# Fitting a nanobody to the helices and strands of a YCII-related domain

How can a binder grip a surface where charged side chains sit among greasy ones? Covering nonpolar atoms releases ordered water, but burying a polar group is costly unless it finds a new partner. A bacterial YCII-related domain-containing protein poses this problem at a site built from helices, strands and loops.

Target sequence: MLYVLHAYDFTDEQALDRRLAARPHHFEGARQLKANGHFVMGGALLSPEGTMIGSMMVVDFEHEQALRQWLDAEPYVTGQVWEKIDIKPFRQADI

Starting nanobody (VHH) sequence: QVQLQESGGGLVQAGGSLRLSCAVSGSLSSFVNVGWYRQAPGKQREFVASITRAGTGIYRDSVKGRFTISRDNAKNTVYLQMNSLKPEDTAVYYCNARRLVFEGTYYLANYWGQGTQVTVSS

The structures and binding effects described here all come from prediction, not from measurement. Residues are numbered sequentially along each chain, without an antibody numbering scheme.

At the start, the nanobody's CDR3 loop runs along the target strand from Glu83 to Ile87 and reaches the helix bearing Glu64, Arg68 and Leu71. CDR1, CDR2 and the framework gather around target Val77, Thr78 and Gln80. Every mutation is in the nanobody, and each variant is compared with the working design, the best so far.

## 1. S50T/I58Y

This CDR2 pair leaves predicted binding about the same. Thr50 keeps serine's hydrogen bond to target Gln80, while Tyr58 touches target Thr78 as isoleucine does and adds a hydrogen bond. The new bond may only repay the cost of removing water from its partners. Neither mutation is kept.

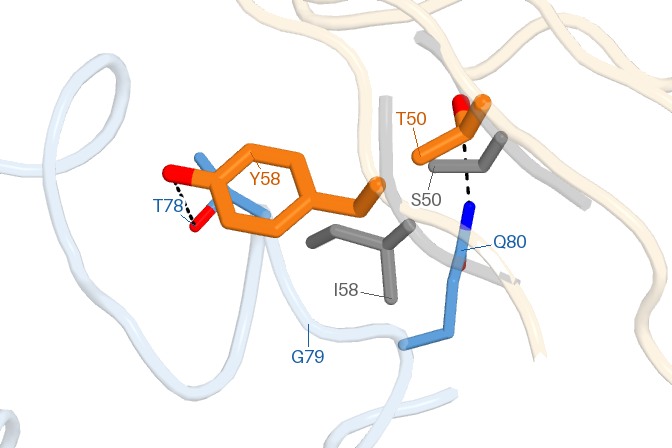
S50T/I58Y beside target Thr78, Gly79 and Gln80, with old side chains in gray, new ones in orange and target residues in blue. The close-ups each come from a single predicted structure, whose polar contacts are dashed; the discussion ignores those that don't recur across predictions.

## 2. Y106F/L108F

These CDR3 mutations are predicted to strengthen binding greatly. Tyr106 hydrogen-bonds to target Glu64; Phe106, lacking the hydroxyl, still touches Glu64 and Ile87 and also reaches Leu67, Arg68 and Leu71. Leu108 rests against target Ile85, whereas Phe108 spreads over Val77, Trp82, Glu83 and Lys84 as well.

Both positions lose backbone hydrogen bonds to the target strand, so broader nonpolar burial seems to more than compensate. The pair becomes the working design.

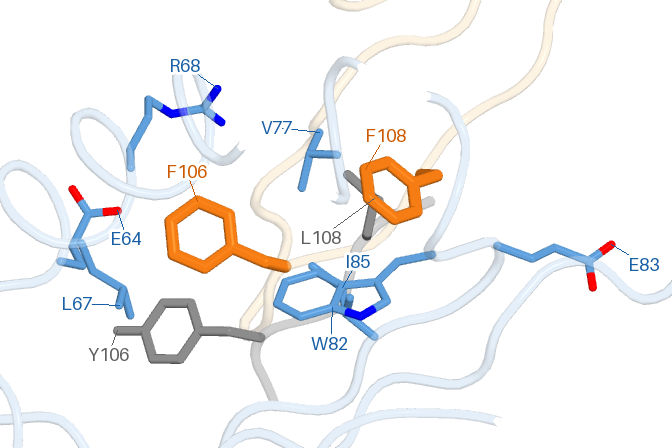
Y106F/L108F among target Glu64, Leu67, Arg68, Val77, Trp82, Glu83 and Ile85.

## 3. R53S/F108L

The calculation strongly disfavors this variant. In CDR2, Arg53 by now only grazes target Asp72, and serine has no lasting contact. Leu108 recovers its backbone bond to target Ile85 but gives up the surrounding surface. That loss looks the likelier cause, though the two mutations are not separated here.

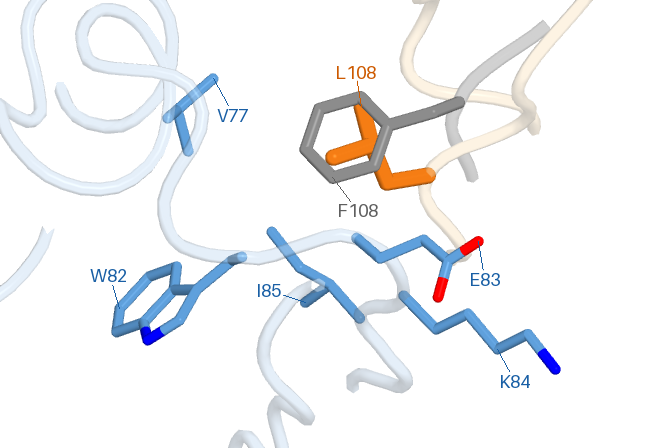
F108L with target Val77, Trp82, Glu83, Lys84 and Ile85.

## 4. R98Y/L100E

This CDR3 pair underperforms in silico. Arg98 lies against target Phe10 and donates hydrogen bonds to the backbone of Val77 and Trp82; tyrosine replaces these with packing against Val77 and Ile85. Glu100 forms a salt bridge with target Arg68 but loses leucine's backbone bond to it and its contact with Leu71. The whole nanobody also shifts, which makes the cost hard to assign.

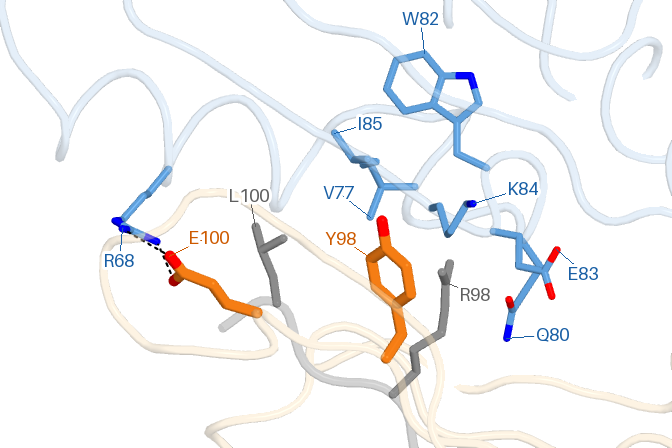
R98Y/L100E near target Arg68, Val77, Gln80, Trp82 and Ile85.

## 5. S50T

Alone, S50T is computed to be roughly neutral. Threonine's extra methyl group comes with packing against target Gln80, but serine's hydrogen bond is lost and CDR1 Asn33 bonds to Gln80 instead. The exchange appears even, and the working design keeps serine.

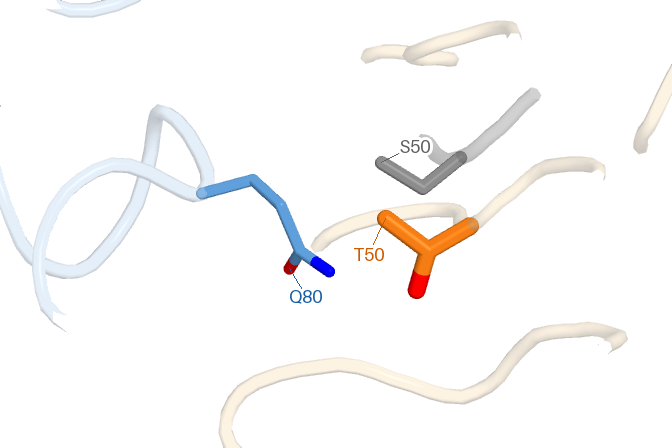
S50T next to target Gln80.

## 6. T52P/R53S

Together these CDR2 mutations outperform the working design in silico. Pro52 rests against target Thr78 just as threonine does, and Ser53 gives up only a marginal contact with target Asp72. The contacts do not explain the gain. Proline might stiffen the loop, or shedding a long, little-used arginine might help. Both are carried forward.

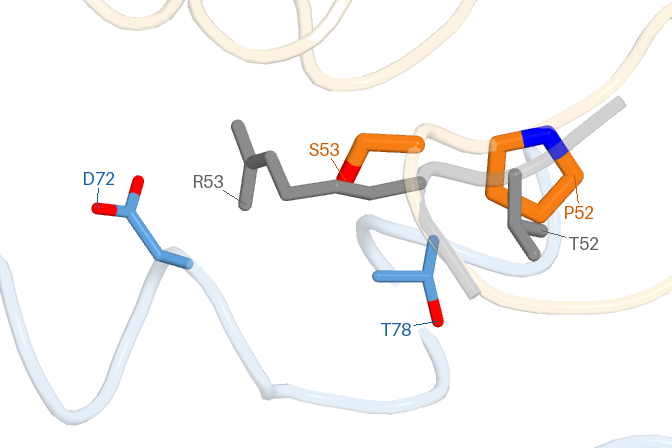
T52P/R53S with target Asp72 and Thr78.

## 7. F102Y

Predicted binding hardly moves with F102Y. Either ring at this CDR3 position lies against target Glu64, and the added hydroxyl finds no hydrogen-bond partner on the target. Phe102 stays.

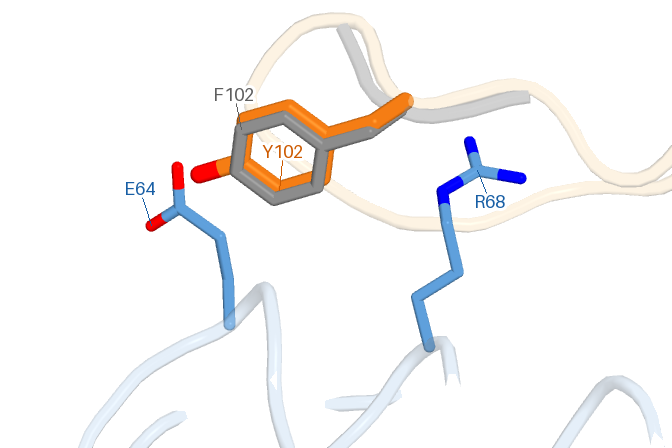
F102Y near target Glu64 and Arg68.

## 8. P52S/F108L

This combination is computed to be highly unfavorable. Ser52 preserves the contact with target Thr78, while Leu108 again withdraws from Val77, Trp82, Glu83 and Lys84. Framework Arg60 also loses its salt bridge to target Glu13. The smaller footprint at 108 is a plausible cause, but the loss of proline may contribute.

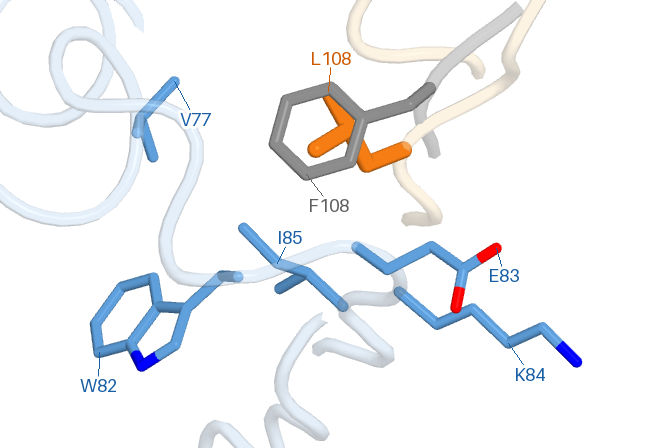
F108L against target Val77, Trp82, Glu83, Lys84 and Ile85.

## 9. S53R/F108L

S53R/F108L is predicted to weaken binding sharply. Arg53 makes a salt bridge to target Asp72, where serine offers nothing, and Leu108 retreats to target Ile85. Exposed ion pairs compete with water and often yield little, which may be why this one cannot rescue the variant.

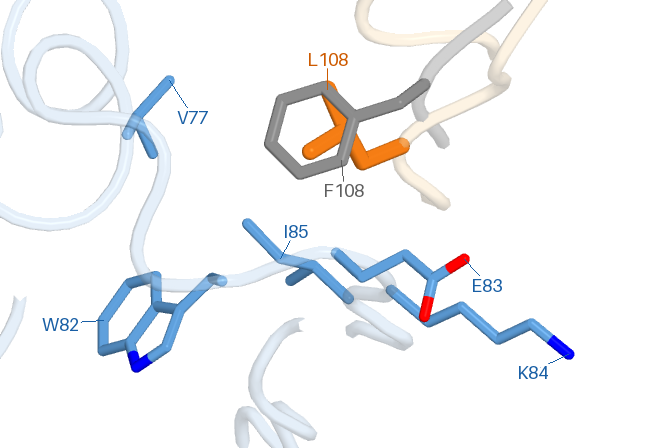
F108L beside target Val77, Trp82, Glu83, Lys84 and Ile85.

## 10. E103D

The calculation is essentially indifferent to E103D. Neither acid at this CDR3 position holds a persistent contact with the target, so shortening the side chain while keeping its charge changes little. Glu103 is retained.

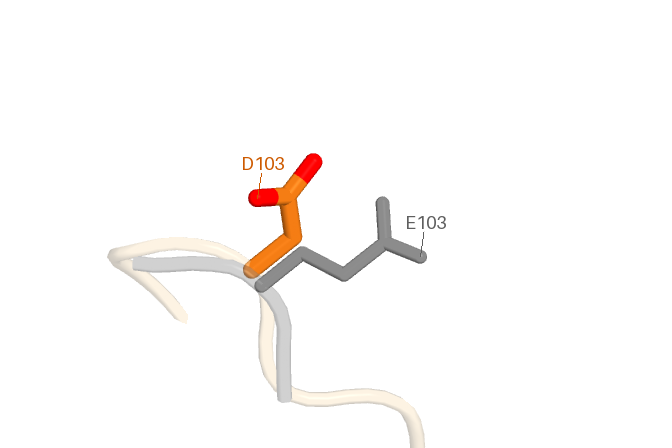
E103D, with no target residue close enough to be drawn.

## 11. S50T

On the present working design, S50T is computed to be favorable. Thr50 now keeps serine's hydrogen bond to target Gln80 and adds packing against it. Framework Phe47 also gains contact with target Gln14 and Arg18, although Phe108 loses touch with Lys84.

The same mutation is neutral in variant 5, before Pro52 and Ser53 are present, so its value seems to depend on its neighbors. Thr50 joins the working design.

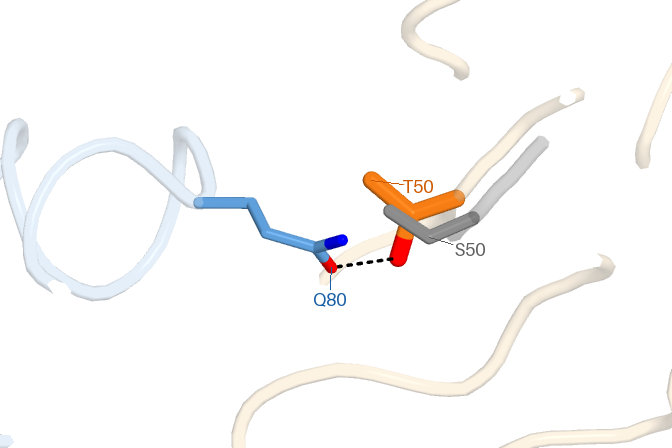
S50T alongside target Gln80.

## 12. R98M/L100H

This variant underperforms badly in silico. Methionine cannot donate arginine's hydrogen bonds to the backbone of target Val77 and Trp82, and only brushes that region. His100 stays against target Arg68 and bonds to Asp72, but loses Leu71 and the backbone bond to Arg68. As in variant 4, a new polar contact at 100 fails to offset the combined losses.

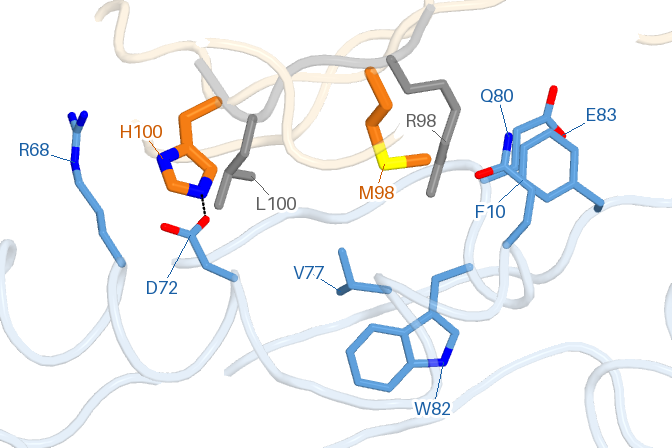
R98M/L100H among target Phe10, Arg68, Asp72, Val77 and Trp82.

## 13. R98E/F106Y

A large loss of binding is predicted for this pair. Glu98 reverses the charge, cannot donate to backbone carbonyls, and makes only slight contact with target Glu83, another acid. Tyr106 regains its hydrogen bonds to target Glu64 and Ile87 but leaves Leu67, Arg68 and Leu71. Either change could be costly.

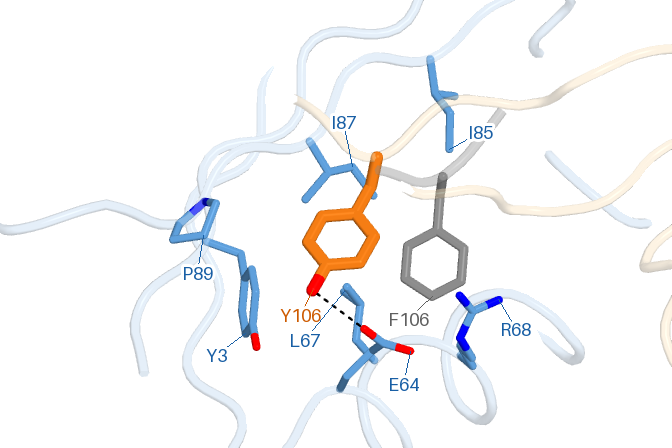
F106Y with target Glu64, Leu67, Arg68, Ile85 and Ile87 among the residues drawn.

## 14. T50S/I58V

Trimming these two CDR2 side chains is strongly disfavored by the calculation. Ser50 keeps the hydrogen bond to target Gln80 without threonine's packing. Ile58 spans target Arg18 and Gly79, whereas valine reaches only Gly79. Framework contacts with target Gln14 also thin out, so the two missing carbons may loosen this whole side of the interface.

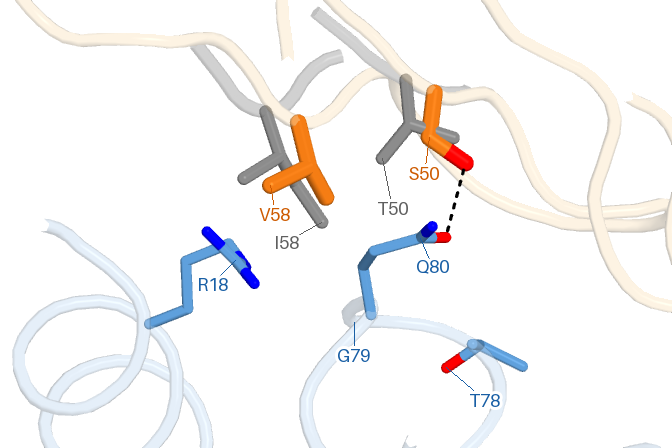
T50S/I58V near target Arg18, Thr78, Gly79 and Gln80.

## 15. F102Y

With Thr50 in place, F102Y again makes no appreciable difference in silico. Both rings lean on target Glu64, and the other contacts are unchanged. The hydroxyl appears tolerated but unused, and it is not adopted.

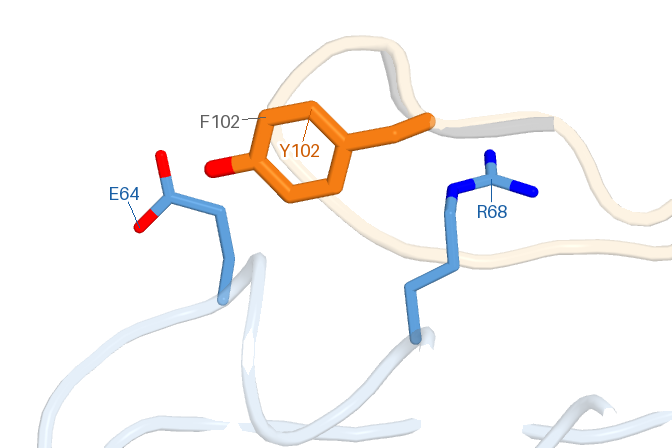
F102Y beside target Glu64 and Arg68.

## 16. F108L

By itself, F108L is predicted to weaken binding. Leucine touches target Val77 and Ile85 but misses Trp82 and Glu83, and Thr50 loses its hold on target Gln80. This isolates a contribution from Phe108, probably because a broad, flat ring covers the patch better than a branched chain. The ring stays.

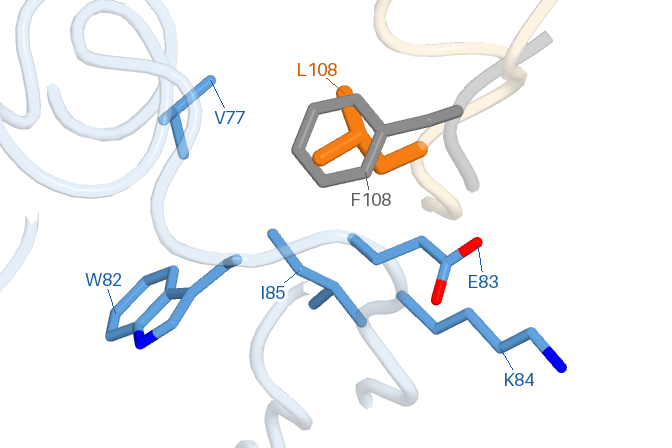
F108L near target Val77, Trp82, Glu83, Lys84 and Ile85.

## 17. F106Y/F108L

Restoring both starting residues is computed to be very unfavorable. Backbone hydrogen bonds to target Ile85 and Ile87 return, as does the tyrosine's bond to Glu64, but contact with Leu67, Arg68, Leu71, Val77, Trp82 and Glu83 is lost at these positions. The penalty exceeds that of F108L alone, suggesting that Phe106 contributes too.

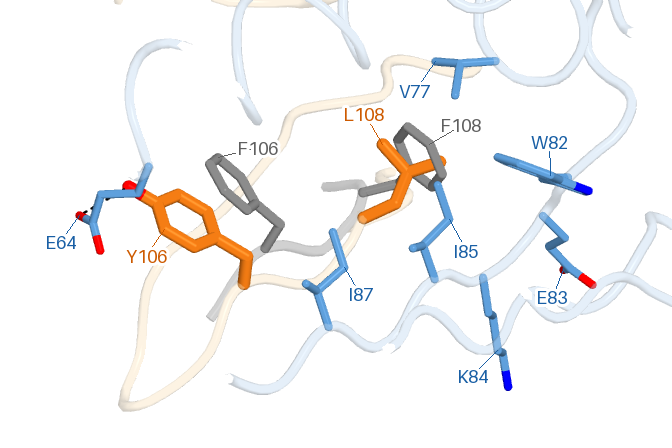
F106Y/F108L among target Glu64, Val77, Trp82, Glu83, Ile85 and Ile87.

## 18. L100K

L100K underperforms by a wide margin in silico. Leucine nestles against target Arg68 and Leu71, with a backbone bond to Arg68. With lysine, the prediction settles on no reliable binding arrangement, so its contacts cannot be read. A positive charge beside Arg68, on a partly nonpolar surface, is a plausible but uncertain explanation.

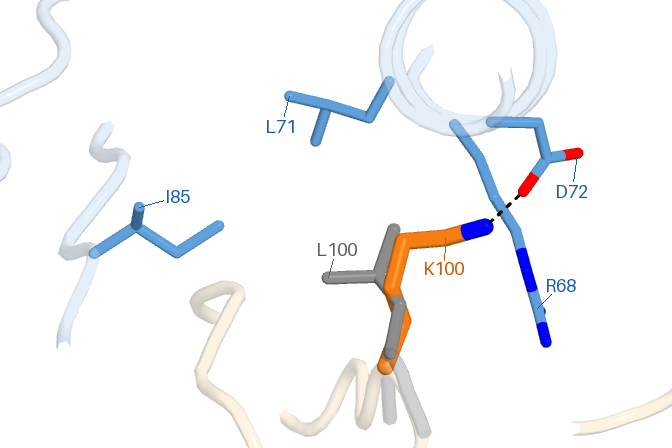
L100K near target Arg68, Leu71, Asp72 and Ile85.

## 19. T105V/F108V

The calculation heavily disfavors these CDR3 mutations. Valine lacks the hydroxyl of Thr105, and the hydrogen bond to the backbone of target Ile87 gives way to contact with Lys88. Val108 reaches only target Ile85. This fits the cost of shrinking position 108, though the share due to T105V is unknown.

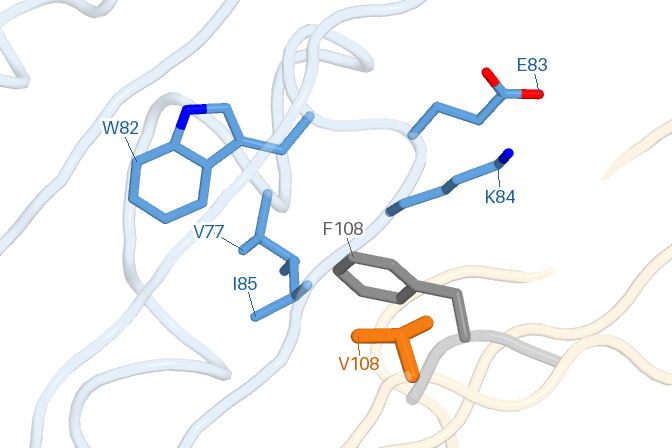
F108V with target Val77, Trp82, Glu83, Lys84 and Ile85.

## What this target wants from a binder

The best design overall is variant 11, carrying S50T/T52P/R53S/Y106F/L108F. It far outperforms the starting nanobody in silico, and its interface is predicted with confidence.

Final sequence: QVQLQESGGGLVQAGGSLRLSCAVSGSLSSFVNVGWYRQAPGKQREFVATIPSAGTGIYRDSVKGRFTISRDNAKNTVYLQMNSLKPEDTAVYYCNARRLVFEGTFYFANYWGQGTQVTVSS

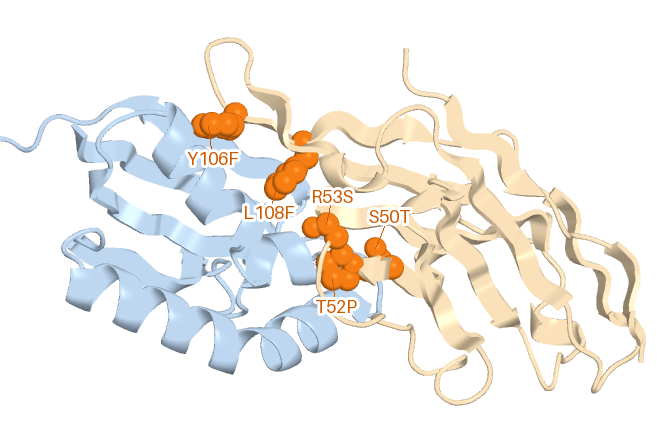
The final complex, with the target in pale blue, the nanobody in pale orange and the side chains that differ from the start as orange spheres.

Above all, the predictions favor broad nonpolar coverage by CDR3. Phe108 covers target Val77, Trp82, Glu83 and Ile85, while Phe106 bridges the Glu64–Leu71 helix and Ile87. Leu100 suits the surface of target Arg68 and Leu71. Arg98 supplies hydrogen-bond donors to the target backbone and Thr105 bonds to it too, although neither is changed alone.

In CDR2, the calculation prefers threonine at 50 against target Gln80, once Pro52 and Ser53 are present, and those two are supported only as a pair. Ile58 usefully reaches target Arg18 in the model. Positions 102 and 103 tolerate the conservative changes tried.

The predictions argue against smaller side chains at 108, tyrosine at 106, lysine at 100, and trimming 50 and 58 together. Every variant that replaces Arg98 or Leu100 also fares worse. On this surface, giving up close packing in exchange for a hydrogen bond or salt bridge is repeatedly computed to be a poor trade.